# Mutating a helical minibinder against an Inovirus Gp2 family protein

The surface covered by this binder consisted of a helix and neighbouring loops, with arginines on one side, acidic residues on the other and an aromatic patch between them. It belonged to an Inovirus Gp2 family protein from the Vibrio orientalis group.

Target sequence: MKGVSTKQVWKFKGHFLKVCSGHLGWHPKIIKMFAQQVDLALQSLKSIVAIRFEVFVAEFTKDNAVISYLRRTIVRHLRRSFENLVIGYLWVREQGVGPKQHYHWVLFVDGKRVSKQRLKGMLKELFSRLPFYTLRLTKNGSFLVKNVGDKQFKKLIYRTSYLAKTRTKETCPEGVHDYGVSRLTSSIRER

The starting design was a 64-residue minibinder with two helices.

Starting sequence: QSEEEEEDEIDDLLDELLAAAYRRFERILKRLKREHGGDSPEVREFRRAMNEFFRDFFRFAARR

Computed backbone of the complex, before any changes:
């Protein structure tokens, strides 16, 4: 399968990182894009706080406009409290058989400005006003990462690699992207 | 007021509209289920209208 790896270890910037491979493998491109976003953030930030969560949407849709809108709403909500906050993310649309369309998320922010608890609280508060979406925080799903390759970075990448696992129900795209990644630069962010 | 602040105001109104619309659609849907049954033609027809509204809403709102 094109673009899929079955290796259980991935090399990134000289570090060997364990990943969720399974027999169907995983998509290195997705994880590479995310890891590059974390690396870029850590070049200017002393740390990041990252949080893993799931989002369920009330109605099924074929496209991902519903989650693109949520992304904008999350970014807007955070930046009102923290002006010019550096924010990065990865979301992946679940291909499973669940009754509702849902997305796996990893969101990260400047760790010197926002604590794990504050980030969780802000997400819970935002989602309380957005009944179309249901937030599910995962146990042990937050990370304080100071350097590429440290213990927390390795844990973050391992947990994030689960989002990129190949599933038997992956279908041909019908013009719908199954994931979204932030595009941090020195001055430009995903809008 | 900057252009970004004006667009944020519109997006805030869209957030409020989304929440209000969903709550109202859900209240109507709940009543229709009580009156006609959960798998009735009335419920299915209203749910189709709901889905179309949200599909159009997100296509508009996400492109902003």

All structures were predicted, and each outcome came from comparing computed interfaces rather than from measurement.

## Trial 1: Glu4 to Asp, Asp15 to Phe, Ala61 to Pro

In the binder's first helix, Glu4 had no stable partner, while Asp15 hydrogen-bonded to target Tyr69 and Thr73 and formed a salt bridge with Arg76. In the second, Ala61 touched target Tyr69 and made a backbone hydrogen bond to Arg72.

The model suggested that these mutations severely hindered recognition of the target. The variant could not be placed with confidence. Phenylalanine cannot replace aspartate's polar bonds, and proline tends to disrupt helices, so either may have contributed.

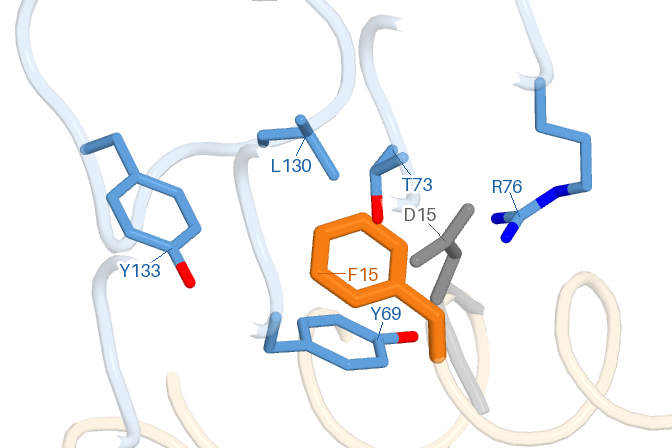
Asp15 to Phe is overlaid on the earlier pose, with the old side chain gray, the new one orange and target residues, including Tyr69, Thr73 and Arg76, blue. Each close-up shows one of several predicted models, with close polar atoms joined by dashes; the text follows the consensus of the predictions, so the two can differ.

## Trial 2: Asp11 to Trp, Phe57 to Ile, Phe58 to Ile

Binder Asp11 paired with target Arg72 and Arg76. Binder Phe57 touched target Tyr69, and binder Phe58 nestled among target Ala65, Val66, Tyr69, Phe132 and Tyr133.

Predicted binding was greatly diminished. No reliable arrangement of the complex emerged, plausibly because a complementary charge and aromatic packing were removed together.

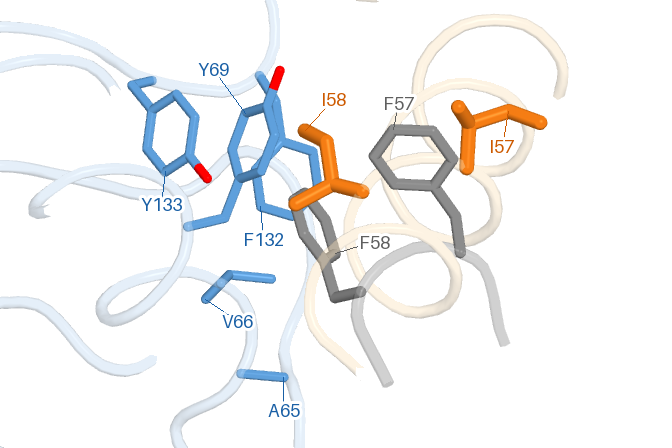
Phe58 to Ile and Phe57 to Ile are shown near target Val66, Tyr69 and Phe132.

## Trial 3: Glu26 to Val, Ala61 to Glu, Arg64 to Glu

Binder Glu26 and Arg64 lay near like charges, target Glu59 and Arg72 respectively. Binder Ala61 rested against target Tyr69.

Introduced together, the mutations badly compromised computed affinity. Both repulsions disappeared and Glu61 formed a salt bridge with target Arg72, but binder Asp11 lost its own bridge to that arginine. Binder Asp15 also lost its backbone bond to target Tyr69, and binder Phe58 left target Tyr133. The new pairing may have come at the expense of more useful contacts.

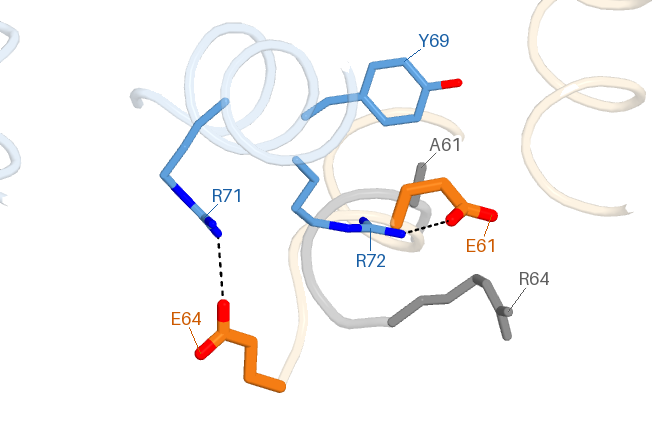
Ala61 to Glu and Arg64 to Glu appear with target Tyr69, Arg71 and Arg72.

## Trial 4: Leu18 to Ile, Arg64 to Leu

Leu18, in the binder's first helix, leaned on target Phe132, while the binder's terminal Arg64 sat near target Arg72.

With these mutations, affinity was expected to decrease sharply. Ile18 met target Tyr69 instead of Phe132, and Leu64 only grazed target Arg72. Isoleucine branches closer to the backbone than leucine, which may have spoiled the fit. The starting design remained the current lead.

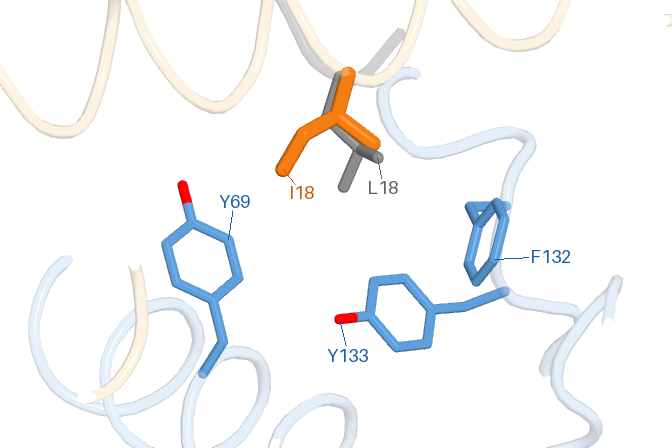
Leu18 to Ile is shown beside target Tyr69, Phe132 and Tyr133.

## Trial 5: Asn51 to Arg, Ala62 to Val

In the binder's second helix, Asn51 brushed target Glu59, and Ala62 touched target Ala65.

Predicted affinity went up, and this variant became the current lead. Val62 reached target Ala65, Ser68 and Tyr69 and made a backbone hydrogen bond to Arg72, whereas Arg51 only skimmed target Glu59 and Phe60. Valine's extra methyl groups probably filled space against the target helix, although neither mutation was tested alone.

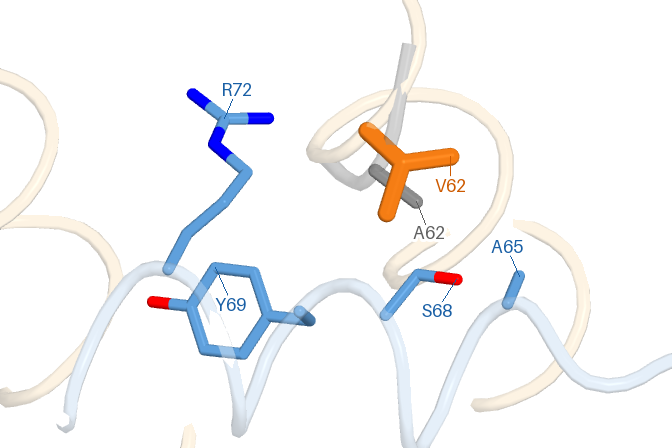
Ala62 to Val appears with target Ala65, Ser68, Tyr69 and Arg72.

## Trial 6: Ala19 to Ile, Phe54 to Ile

In the current lead, Ala19 touched target Pro131, and Phe54 lay against target Glu59 and Phe132.

This form of the binder was predicted to grip less tightly. Both isoleucines kept those partners, but binder Asp15 lost its hydrogen bond to target Thr73 and its backbone bond to Tyr69. Despite some new contacts elsewhere, the branched side chains may have seated the binder less well.

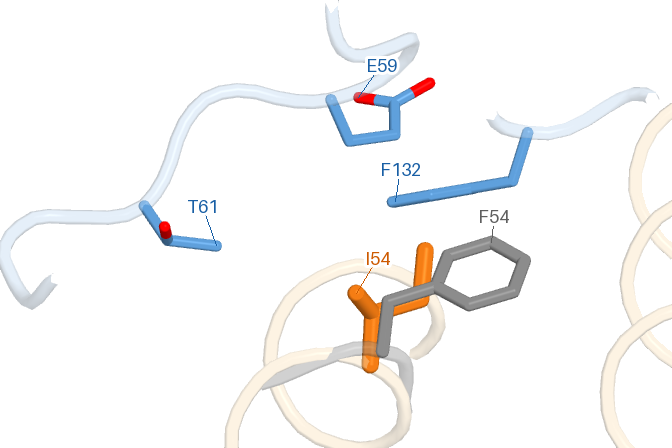
Phe54 to Ile is shown near target Glu59, Thr61 and Phe132.

## Trial 7: Ala19 to Tyr, Ala61 to Gly

Binder Ala19 and Ala61 contacted target Pro131 and Tyr69, respectively.

Modelling suggested that the pair of mutations hindered recognition. Tyr19 still touched target Pro131, though binder Arg23 no longer did. Gly61 kept the backbone bond to target Arg72 but lost contact with Tyr69. Glycine's missing methyl group and weak helix preference could explain the result, as could tyrosine's bulk.

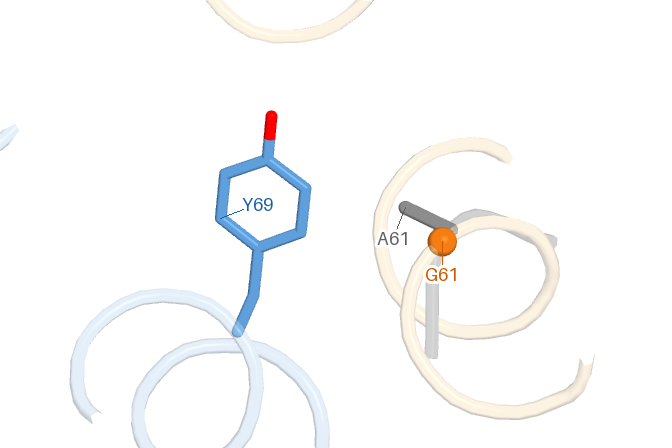
Ala61 to Gly is shown beside target Tyr69.

## Trial 8: Tyr22 to Arg, Phe54 to Ile, Arg59 to Gln

Binder Tyr22 covered target Ala58, Pro131 and Phe132. In the second helix, Phe54 met target Glu59 and Phe132, and Arg59 paired with target Asp63.

Computed binding was much diminished. Arg22 retained only target Phe132, Ile54 kept its partners, and Gln59 replaced the salt bridge with a hydrogen bond. A flexible, charged arginine probably covered the nonpolar patch less well than a ring, though all three mutations could have contributed.

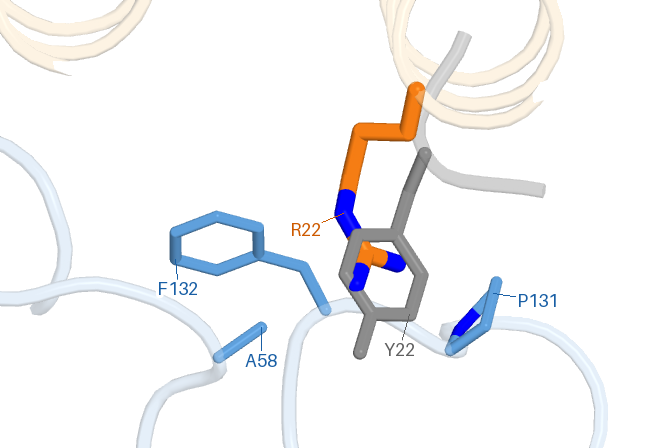
Tyr22 to Arg appears with target Ala58, Pro131 and Phe132.

## Trial 9: Tyr22 to Phe, Met50 to Arg, Phe54 to Tyr

Binder Tyr22 and Phe54 both rested on target Phe132, while binder Met50 scarcely reached target Glu59.

Together the mutations improved predicted affinity, and all three were carried forward in the current lead. Phe22 and Tyr54 kept their predecessors' partners. Arg50 formed a salt bridge with target Glu59, taking over from binder Arg47. Binder Arg51 also settled against that glutamate, and binder Glu26 no longer lay close to it. Better charge matching there was a plausible reason for the gain.

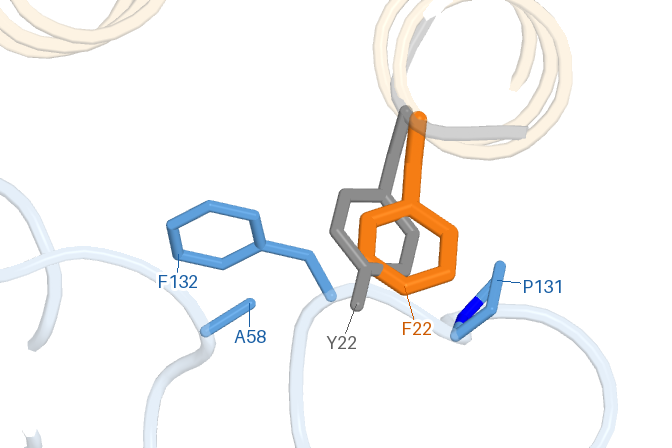
Tyr22 to Phe is shown against target Ala58, Pro131 and Phe132.

## Trial 10: Glu6 to Leu, Glu9 to Leu

These glutamates, early in the binder's first helix, had no lasting contact with the target.

With both replaced, affinity was expected to stay about level, and the current lead was kept. Neither leucine engaged the target, so the added nonpolar surface presumably went unused.

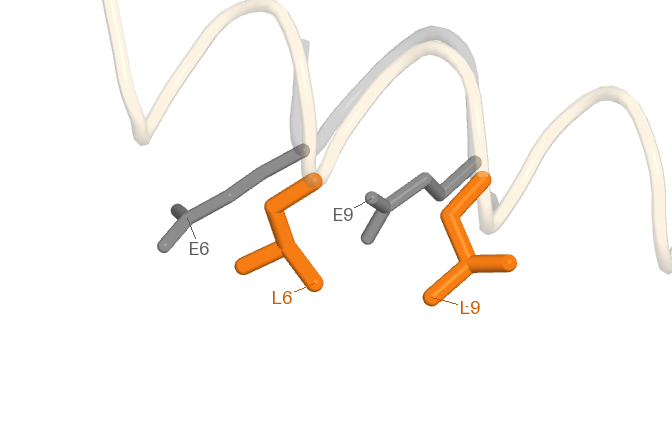
Glu6 to Leu and Glu9 to Leu are shown with no target residue close enough to draw.

## Trial 11: Lys30 to Arg, Arg63 to Asn

Neither Lys30 in the binder's first helix nor Arg63 in its second had a regular target partner.

Predicted affinity stayed about the same, and the mutations were not adopted. The replacements also stayed off the target, which probably explained their lack of effect.

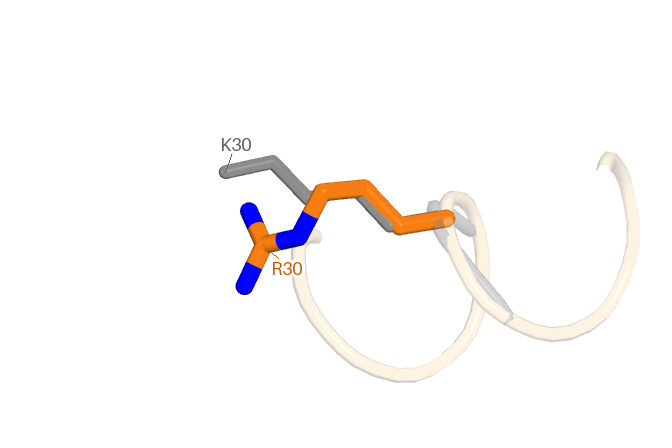
Lys30 to Arg is shown without any target residue in range.

## Trial 12: Gln1 to Met, Glu7 to Asn, Arg47 to Lys

In the current lead, none of these binder residues consistently touched the target.

This form was modelled to grip about as tightly and was set aside. None of the new residues found a partner. With binder Arg50 now paired to target Glu59, position 47 apparently did not need arginine.

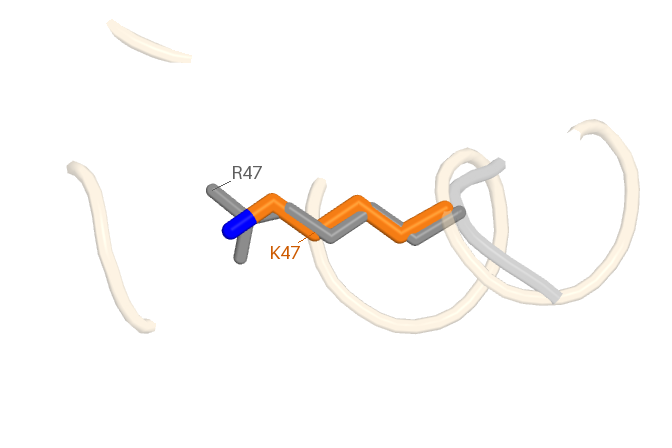
Arg47 to Lys appears with no target residue near enough to include.

## Trial 13: Leu14 to Val, Tyr54 to Phe

Binder Leu14 lay against target Tyr69, and binder Tyr54 against target Glu59 and Phe132.

The model indicated that these mutations hindered recognition. Val14 still reached target Tyr69, but Phe54 lost target Glu59. Hydrogen bonds from binder Asp11 and Asp15, to target Tyr69 and Thr73 respectively, also disappeared. The shorter valine may have shifted the first helix, although its effect could not be separated from that of the missing hydroxyl.

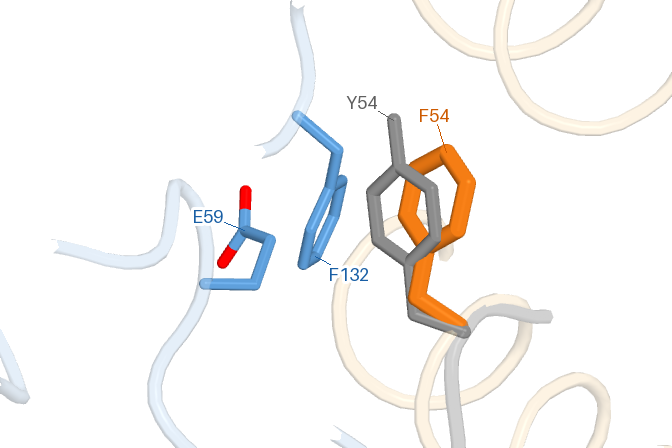
Tyr54 to Phe is shown beside target Glu59 and Phe132.

## Trial 14: Phe58 to Leu, Arg59 to Phe, Ala61 to Gln

Near the end of the binder's second helix, Phe58 occupied the target's aromatic patch, Arg59 paired with target Asp63, and Ala61 touched target Tyr69.

Modelled binding was greatly reduced. Gln61 preserved alanine's contacts, but Leu58 held only target Val66 and Tyr69, and Phe59 found no stable partner. Reduced packing and the missing salt bridge were both likely costs.

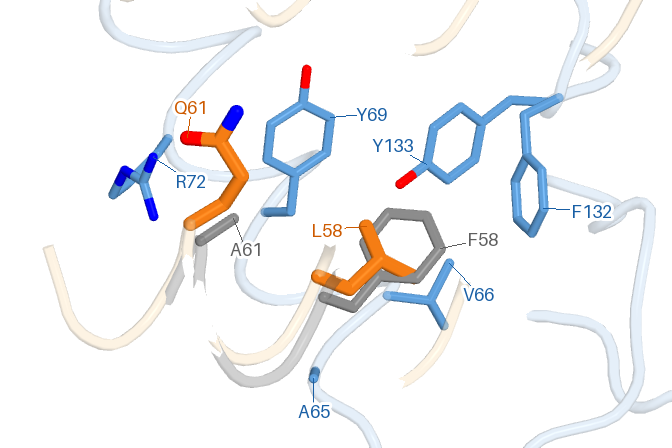
Phe58 to Leu and Ala61 to Gln appear with target Val66, Tyr69, Arg72 and Phe132.

## Trial 15: Asp12 to Ala, Arg51 to Glu, Phe58 to Leu

Binder Asp12 bridged target Arg76 and Arg80, binder Arg51 leaned on target Glu59, and binder Phe58 sat in the aromatic patch.

Once introduced, these mutations severely compromised predicted affinity. Ala12 lost the salt bridges, Glu51 placed a negative charge beside target Glu59, and Leu58 missed target Ala65 and Tyr133. Leucine again seemed too small, though poorer charge matching could have mattered as much.

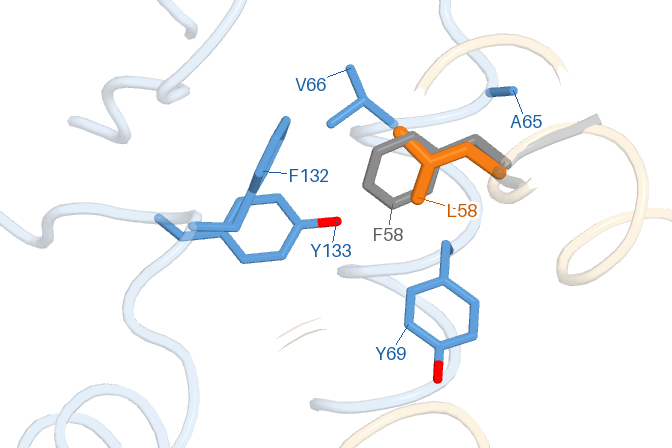
Phe58 to Leu is shown among target Ala65, Val66, Tyr69, Phe132 and Tyr133.

## Trial 16: Phe22 to Tyr, Tyr54 to Phe, Arg55 to Asn

Binder Phe22 and Tyr54 both contacted target Phe132, while binder Arg55 had no steady partner.

With these mutations, affinity was expected to hold roughly steady, and the current lead stayed. Both rings kept their contacts, and Asn55 hydrogen-bonded to the backbone of target Phe60 and touched Thr61. Either ring thus seemed acceptable at both positions. This hinted that binder Arg50 mattered in trial 9, unless Asn55 was masking a loss here.

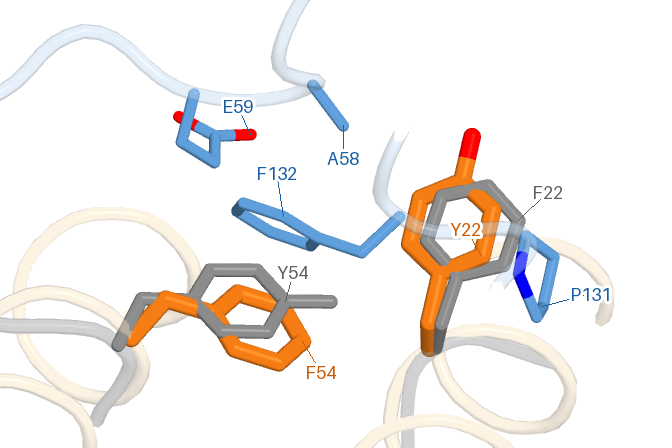
Phe22 to Tyr and Tyr54 to Phe appear with target Ala58, Glu59, Pro131 and Phe132.

## Trial 17: Asp12 to Thr, Tyr54 to Val

Binder Asp12 paired with target Arg76 and Arg80, and binder Tyr54 rested on target Glu59 and Phe132.

Predicted affinity went down steeply. Thr12 merely brushed the arginines, and binder Asp15 lost its hydrogen bond to target Thr73. Val54 kept the same partners, though probably with less surface than a ring. The lost charge, the smaller side chain or both may have been responsible.

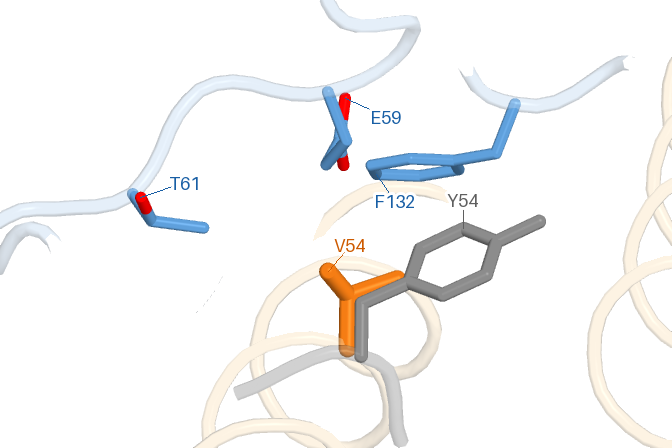
Tyr54 to Val is shown near target Glu59, Thr61 and Phe132.

## The final design and what the target favored

The best design came from trial 9 and was predicted to bind far better than the start. It carried Tyr22 to Phe, Met50 to Arg, Asn51 to Arg, Phe54 to Tyr and Ala62 to Val.

Final sequence: QSEEEEEDEIDDLLDELLAAAFRRFERILKRLKREHGGDSPEVREFRRARREFYRDFFRFAVRR

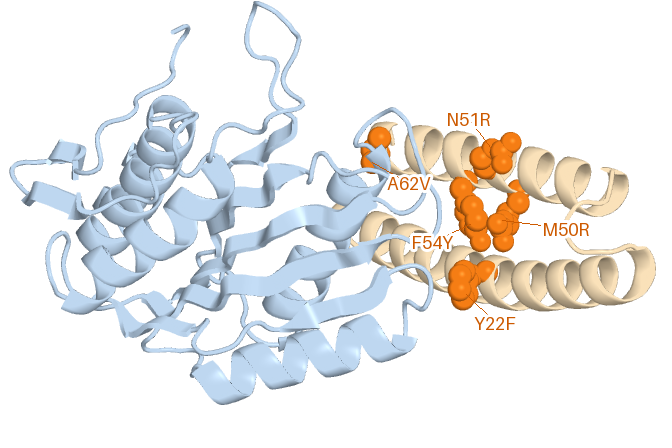
The final complex shows the target in pale blue and the binder in pale orange, with side chains that differ from the start as orange spheres.

Because mutations always came in groups, preferences at single positions remained inferences. At the centre, the predictions favored aromatic rings at binder positions 22, 54 and 58, gathered around target Phe132. Phenylalanine or tyrosine served at 22 and 54, and phenylalanine at 58. Binder Leu14, Leu18, Ala19, Ala61 and Val62 completed the nonpolar fit against target Tyr69, Pro131 and Phe132.

At the edges, the predictions favored opposite charges: binder Asp11, Asp12 and Asp15 facing target Arg72, Arg76 and Arg80, and binder Arg50, Arg51 and Arg59 facing target Glu59 and Asp63. They disfavored variants that removed these charges, exchanged the rings for aliphatic or charged side chains, or replaced the interface leucines and Ala19 or Ala61. Mutations away from the interface made little predicted difference.